User: An arginine in a loop near the N-terminus marks the site on my target, a PIN domain-containing protein from Actinomycetota.

Target: MNERGRLVVLDASAVLAWLMRERGKEIVDRMLAVAVVPASALTEALYRAVERRHALPAGELYQSLLVAGIAVEAVTEPDAVRAGELIAWSRTHDEDRLHRSLSLGDGLCIAVAERLDLVVTGGDDYWASVPMRVDYAPFR

Starting nanobody: QVQLVESGGGLVQPRGSLRLSCAASGFTISDYVMSWYRQAPGKEREMVSTILVVLNVTNYSDSVKGRFTISRDNAKNTVYLHMNSLKPEDTAVYYCNALYGFLDPWGQGTQVTVSS

Structure prediction before any mutation:
Amino acid sequence: MNERGRLVVLDASAVLAWLMRERGKEIVDRMLAVAVVPASALTEALYRAVERRHALPAGELYQSLLVAGIAVEAVTEPDAVRAGELIAWSRTHDEDRLHRSLSLGDGLCIAVAERLDLVVTGGDDYWASVPMRVDYAPFR
Amino acid sequence: QVQLVESGGGLVQPRGSLRLSCAASGFTISDYVMSWYRQAPGKEREMVSTILVVLNVTNYSDSVKGRFTISRDNAKNTVYLHMNSLKPEDTAVYYCNALYGFLDPWGQGTQVTVSS
Repeated sequence: MNERGRLVVLDASAVLAWLMRERGKEIVDRMLAVAVVPASALTEALYRAVERRHALPAGELYQSLLVAGIAVEAVTEPDAVRAGELIAWSRTHDEDRLHRSLSLGDGLCIAVAERLDLVVTGGDDYWASVPMRVDYAPFR
Repeated sequence: QVQLVESGGGLVQPRGSLRLSCAASGFTISDYVMSWYRQAPGKEREMVSTILVVLNVTNYSDSVKGRFTISRDNAKNTVYLHMNSLKPEDTAVYYCNALYGFLDPWGQGTQVTVSS
């Protein structure tokens, strides 16, 4: 049986939008069956949902994402190295008054997407300026 | 009623080109994942290309990467498969499919035959 494979890596904001029924959730819902979520992005989405008093505990939220069809991708040693490069780049190439940079989670998510050669999606327009090796396609 | 109708198949020479169309009715393709599959005689149906329409994000099987292009026209509610550099091993019935939920609609298929 041939499967469609995976088309997109979701950052934490996309996962959170689906969990919390925020704007953009309908678009994210349509991609879950073809989505990969890095373990680091899953962590962030789960704890933010709990902080925002979601009725379900983190473990049940995780199960709902699995039932919806996501694949969870481990963060590897090469991902850590590449994320370090991206984050350092972002902190040394802020030439305007806005000190925009990548968080630890951002760097790891982009690195995982690069390793998988998949488009990464999220809600932060700064990523469009980051010299990543894959395309960025915001979900909202 | 949800329906997919493929067209554009035919007989073509090796290294030729062909464009397949998949017209959707009963739903709006921009909200869904759309795919082309193919099935050659005696083989299992295999994924050829997939598009996440809303983001225009595409994927291809290794056997067609660089030769085939999936695209969409949201105004016509239609997905295309542009096939270039065709080979005899591309001979198959090509099917359109939507990831619609519990009911994944399939078209009837269109025959592509590549022969000298």

Expert: That is target Arg4, numbering each chain sequentially rather than by an antibody scheme. All structures and binding effects here are predictions, not experimental findings. Each mutant is built on and compared with the incumbent, the best design so far.

User: In the binder's CDR2, Thr50 touches target Arg4 and Leu7, Leu55 touches target Met31 and Ala137, and Val57 touches target Leu7 and Val119. What is the expected effect of T50D, L55V and V57F?

Expert: They are expected to diminish binding greatly. No reliable bound arrangement emerges, and no single swap can be blamed.

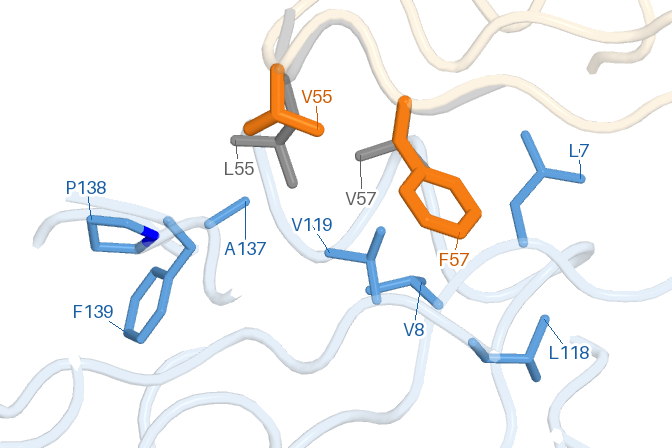
L55V and V57F overlaid on the earlier pose near target Leu7, Val119 and Ala137, with old side chains gray, new ones orange and target residues blue. Each close-up shows one of several predicted models, with close polar atoms joined by dashes; some don't hold up in repeat predictions, and the text doesn't count them.

User: Binder Ile51 grazes target Leu7, Leu52 rests on target Met31, and Asn59 on target Leu7. What happens with I51T, L52A and N59D?

Expert: Predicted binding gets much weaker, with no dependable pose. Lost hydrophobic packing may contribute.

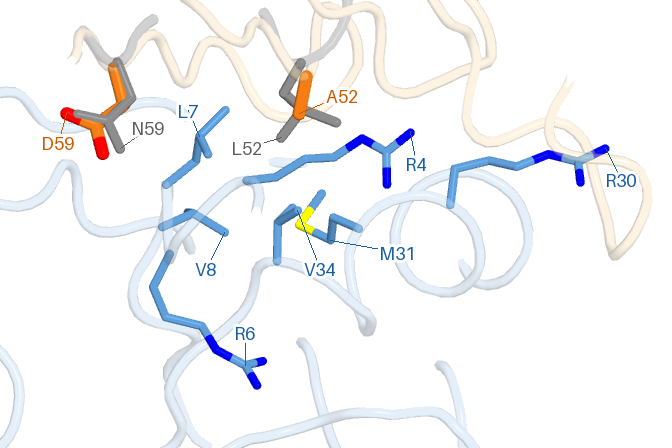
N59D and L52A overlaid on the earlier pose near target Leu7 and Met31.

User: Would L55D alone be worth keeping, where the leucine meets target Met31 and Ala137?

Expert: No, modelled binding declines sharply. The binder's placement becomes uncertain, probably because a carboxylate gives up water poorly against this nonpolar patch.

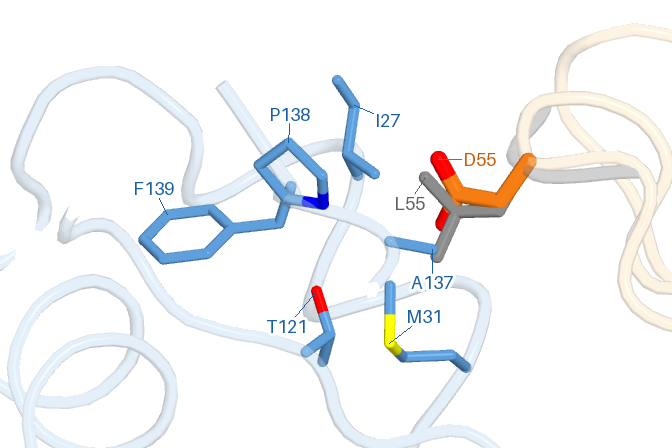
L55D overlaid on the earlier pose near target Met31 and Ala137.

User: Binder Tyr32 contacts target Arg30, Ile51 grazes target Leu7, and Leu99 lies against target Arg4. Would skipping Y32P, I51D and L99F mean missing a better binder?

Expert: No, predicted binding falls steeply, without a credible complex. Proline might distort CDR1, or aspartate disturb the fold, but their effects are not separated.

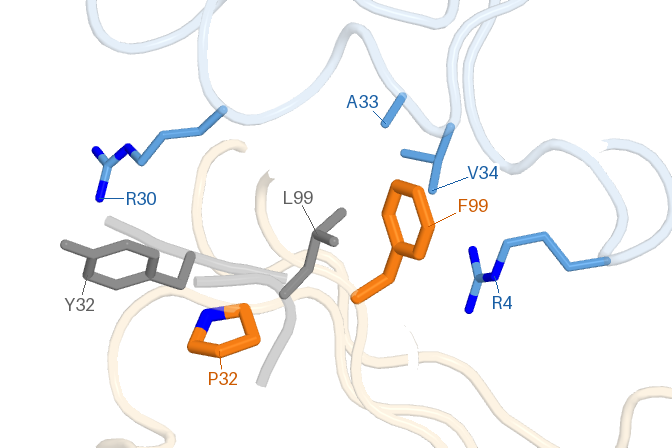
L99F and Y32P near target Arg4 and Arg30.

User: Is N59W, replacing the asparagine against target Leu7, expected to increase affinity?

Expert: No, a decrease is expected. Tryptophan still touches Leu7, but binder Thr50 loses target Arg4, suggesting that the large ring disturbs its neighbours.

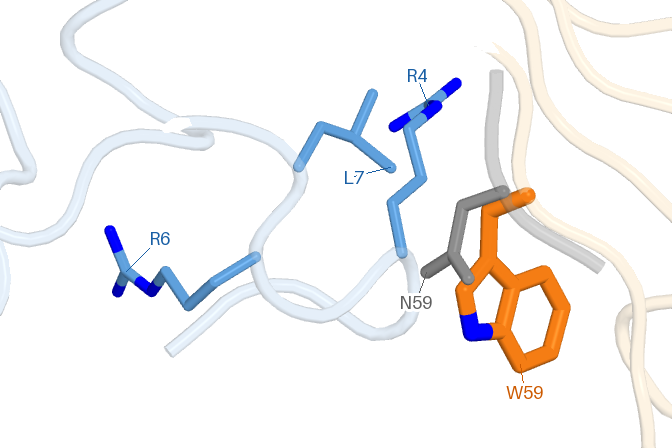
N59W near target Arg4 and Leu7.

User: Binder Val54 touches target Ile27, Tyr100 has no lasting contact, and Asp104 brushes target Arg4. What should V54Y, Y100L and D104N do?

Expert: They are expected to enhance binding, making this mutant the incumbent. Tyr54 stays on target Ile27, while Leu100 and Asn104 make no steady contact. Binder Tyr37 gains packing against target Arg4, and binder Asp31 loses its backbone hydrogen bond to target Arg30. The aromatic ring may cover Ile27 better, but the gain belongs to the three swaps together.

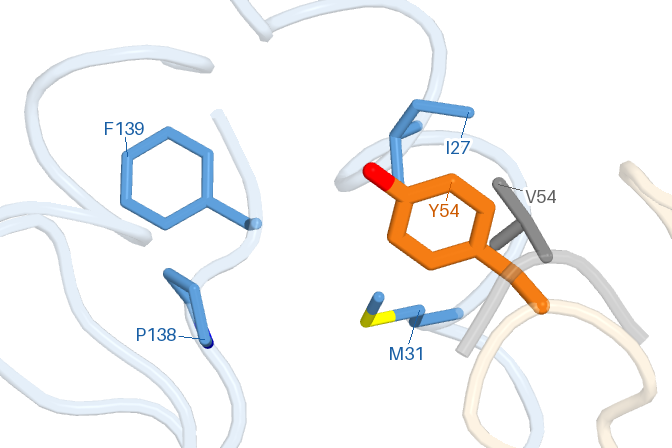
V54Y near target Ile27 and Met31.

User: Binder Asn59 now hydrogen-bonds to the backbone of target Arg4, besides touching target Leu7. What happens if we go with N59L?

Expert: Computed binding gets far weaker, and no pose is convincing. Leucine is similar in size but cannot make that hydrogen bond, so the amide probably matters.

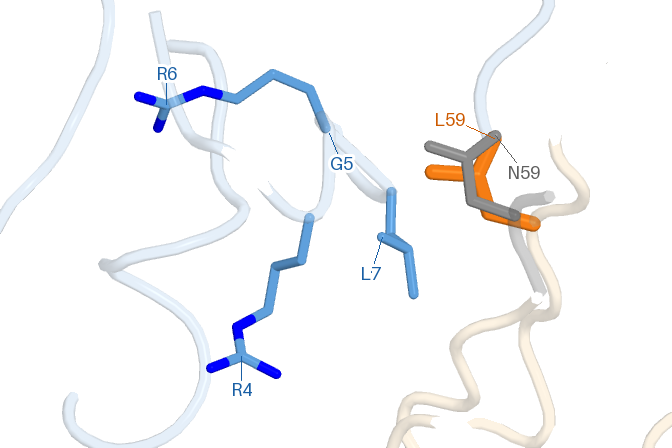
N59L near target Arg4 and Leu7.

User: Binder Asp31, in CDR1, leans on target Ile27 and Arg30. Would D31S be worth adopting?

Expert: Not especially; predicted binding barely changes, so the incumbent stays. Serine loses Ile27 but touches and hydrogen-bonds to Arg30, perhaps an even trade.

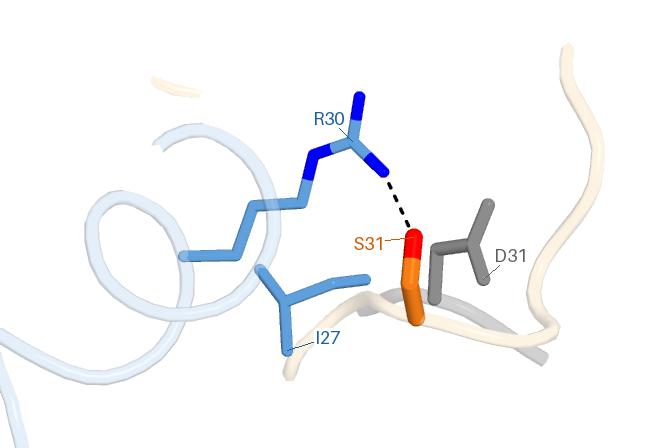
D31S near target Ile27 and Arg30.

User: Binder Leu52 sits against target Val8 and Met31. Would I miss a better binder by leaving out L52G?

Expert: No, modelled binding drops greatly, with no settled placement. Glycine likely empties a hydrophobic contact and loosens CDR2.

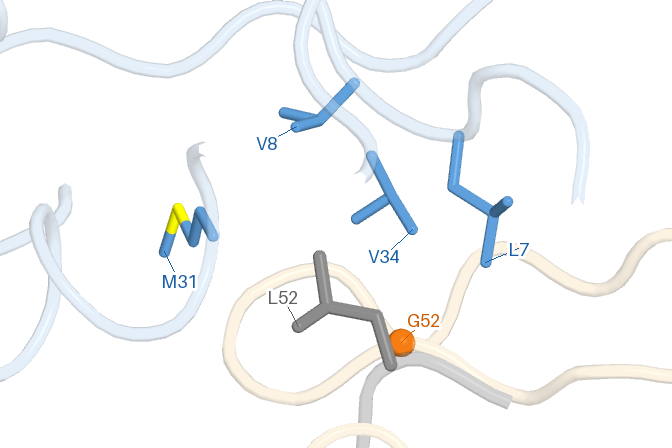
L52G overlaid on the earlier pose near target Val8 and Met31.

User: Binder Thr50 contacts target Arg4 and Leu7, Tyr54 meets target Ile27, and Thr58 skims target Leu7. Should T50Y, Y54K and T58A increase affinity?

Expert: No, a large decrease is expected. Crowding at position 50 is plausible, but there is no trustworthy pose to show it.

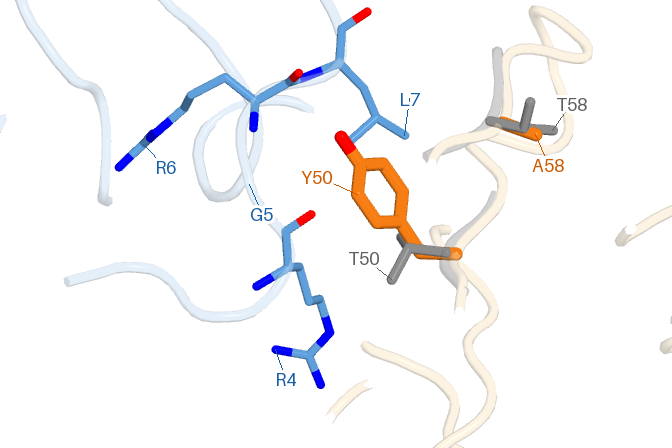
T50Y and T58A overlaid on the earlier pose near target Arg4 and Leu7.

User: Binder Leu99, in CDR3, flanks target Arg4. What is the expected effect of L99N?

Expert: Binding is expected to diminish greatly, and the complex is poorly defined. Arginine has a hydrocarbon stem, which leucine probably shelters better than a polar amide does.

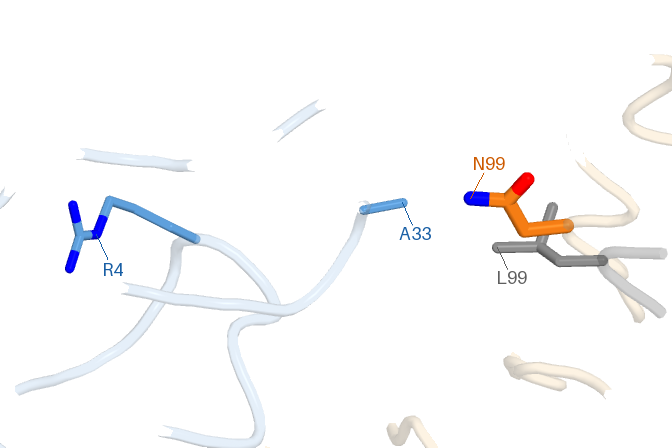
L99N near target Arg4 and Ala33.

User: Binder Asp31 touches target Ile27 and Arg30. Binder Asn59 and Asn97 hydrogen-bond to target Arg4, the former also touching target Leu7. What happens with D31L, N59I and N97Y?

Expert: Predicted binding gets much weaker, leaving no reliable pose. Replacing two hydrogen-bond partners of Arg4 is a possible cause.

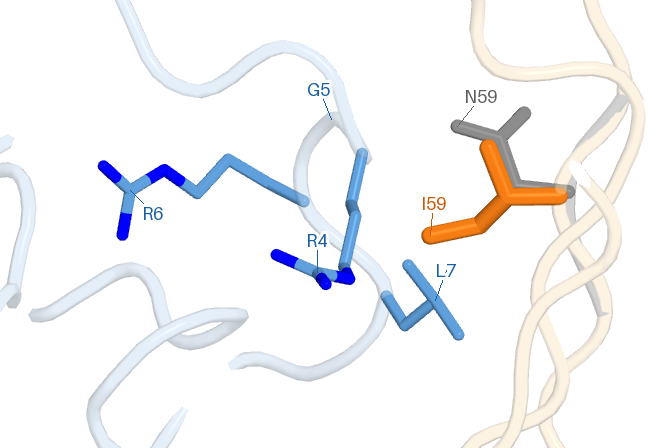
N59I overlaid on the earlier pose near target Arg4 and Leu7.

User: Binder Thr58 skims target Leu7. Would T58S be worth keeping?

Expert: Yes, predicted binding improves, and this mutant becomes the incumbent. Serine also just skims Leu7. Binder Tyr54 gains target Met31, while binder Thr50 loses target Leu7. Removing a methyl group may let CDR2 resettle, though the local contacts do not explain the gain.

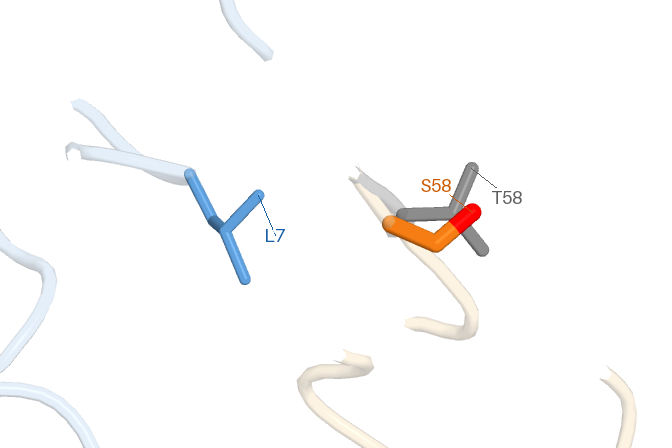
T58S near target Leu7.

User: Binder Asp31 now touches target Ile27 and salt-bridges target Arg30, Ser35 hydrogen-bonds to target Arg4, and Tyr54 covers target Ile27 and Met31. Would skipping D31I, S35E and Y54L mean missing a better binder?

Expert: No, computed binding declines sharply, and the pose shifts. Glu35 salt-bridges target Arg4, but Ile31 only grazes target Arg30, Leu54 keeps just target Ile27, and binder Tyr37 loses target Glu3 and Arg4. The new charge pair apparently cannot offset those losses.

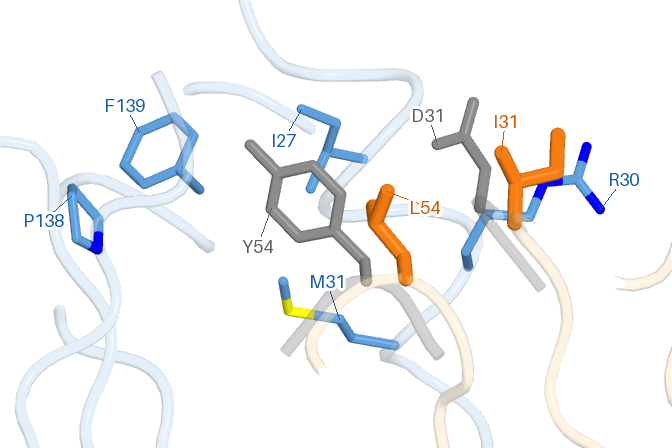
Y54L and D31I near target Ile27, Arg30 and Met31.

User: Binder Leu99 flanks target Arg4, while binder Leu103 and Asn104 lack steady contacts. Are L99R, L103D and N104S expected to raise affinity?

Expert: No, a large decrease is expected. Arg99 meets target Ala33 instead, the other two stay unengaged, and binder Ser35 and Tyr37 lose their hydrogen bonds. Repulsion between the two arginines may contribute.

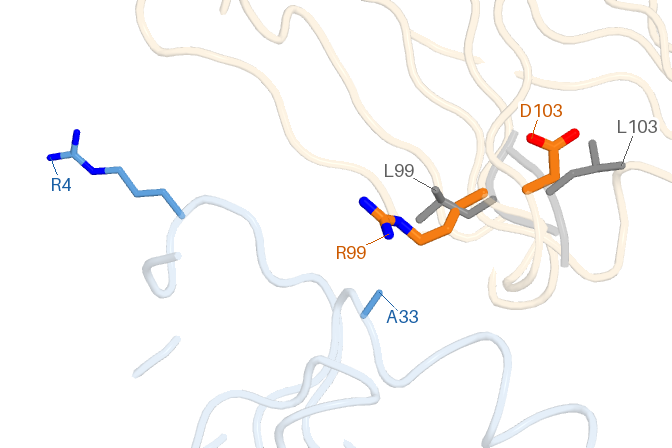
L99R and L103D with target Arg4 and Ala33.

User: Binder Ser35 hydrogen-bonds to target Arg4. What should S35D alone do?

Expert: It is expected to diminish binding greatly. Aspartate forms a salt bridge with Arg4, yet binder Tyr37 again loses target Glu3 and Arg4, and binder Asp31 loses target Ile27. An acid here seems to rearrange the surrounding contacts at a net cost.

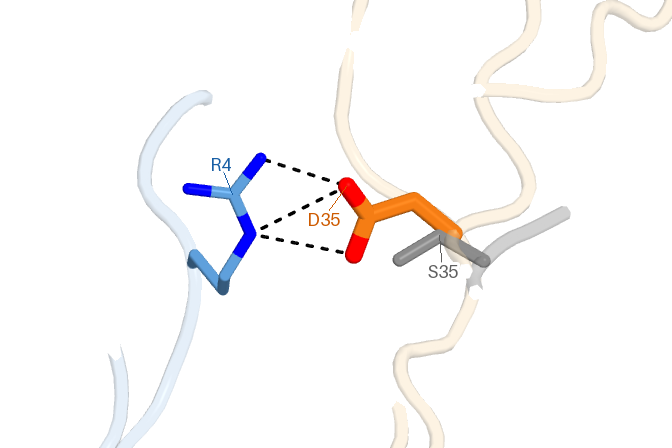
S35D near target Arg4.

User: Binder Ser58 brushes target Leu7, Asn59 holds target Leu7 and the Arg4 backbone, and Leu99 flanks that arginine. What happens with S58N, N59I and L99F?

Expert: Modelled binding gets far weaker, with no clear docking position. That fits the earlier losses on replacing Asn59, without isolating it.

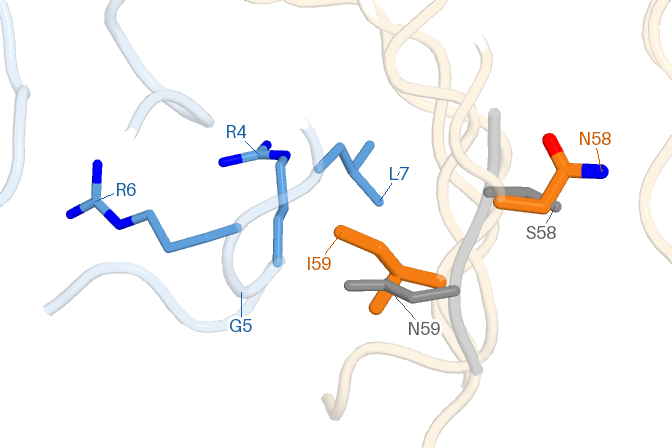
N59I and S58N overlaid on the earlier pose near target Arg4 and Leu7.

User: Binder Ser35 and Asn97 hydrogen-bond to target Arg4, and Ser58 brushes target Leu7. Would S35Q, S58W and N97Q be worth adopting?

Expert: No, predicted binding declines steeply. The binder shifts: Gln35 grazes target Val34, Trp58 grazes target Leu7, and Gln97 has no steady partner. The longer amides probably cannot reproduce the hydrogen-bond geometry around target Arg4.

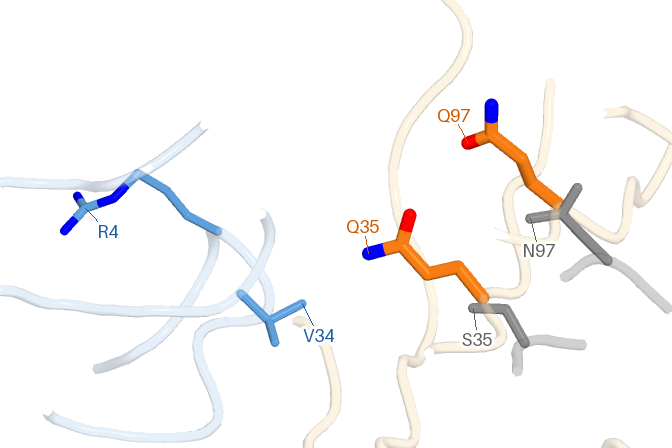
S35Q and N97Q near target Arg4 and Val34.

User: Which design comes out best, and what does this target want?

Expert: The incumbent carrying V54Y, T58S, Y100L and D104N is predicted to bind far better than the start, with a confidently modelled interface.

Its sequence: QVQLVESGGGLVQPRGSLRLSCAASGFTISDYVMSWYRQAPGKEREMVSTILVYLNVSNYSDSVKGRFTISRDNAKNTVYLHMNSLKPEDTAVYYCNALLGFLNPWGQGTQVTVSS

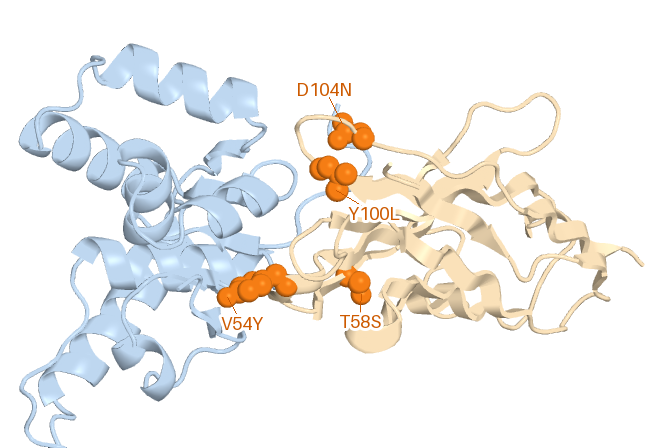
The final complex, with the target pale blue, the binder pale orange and side chains that differ from the start as orange spheres.

The predictions favor a snug, uncharged cradle for target Arg4. Binder Ser35, Asn97 and Asn59 supply short polar side chains for hydrogen bonds, while binder Tyr37, Met47, Thr50 and Leu99 pack around it.

They also favor a hydrophobic CDR2 face: Leu52 and Leu55 on target Val8 and Met31, Tyr54 on target Ile27 and Met31, and Val57 on target Leu7 and Val119. Serine is preferred to threonine at binder position 58, and position 31 accepts aspartate or serine beside target Arg30.

They disfavor acids at binder positions 35 and 55, removing the side chain at 52, hydrophobic replacements at 59 and a polar one at 99. Even against an arginine, an added salt bridge need not improve predicted binding.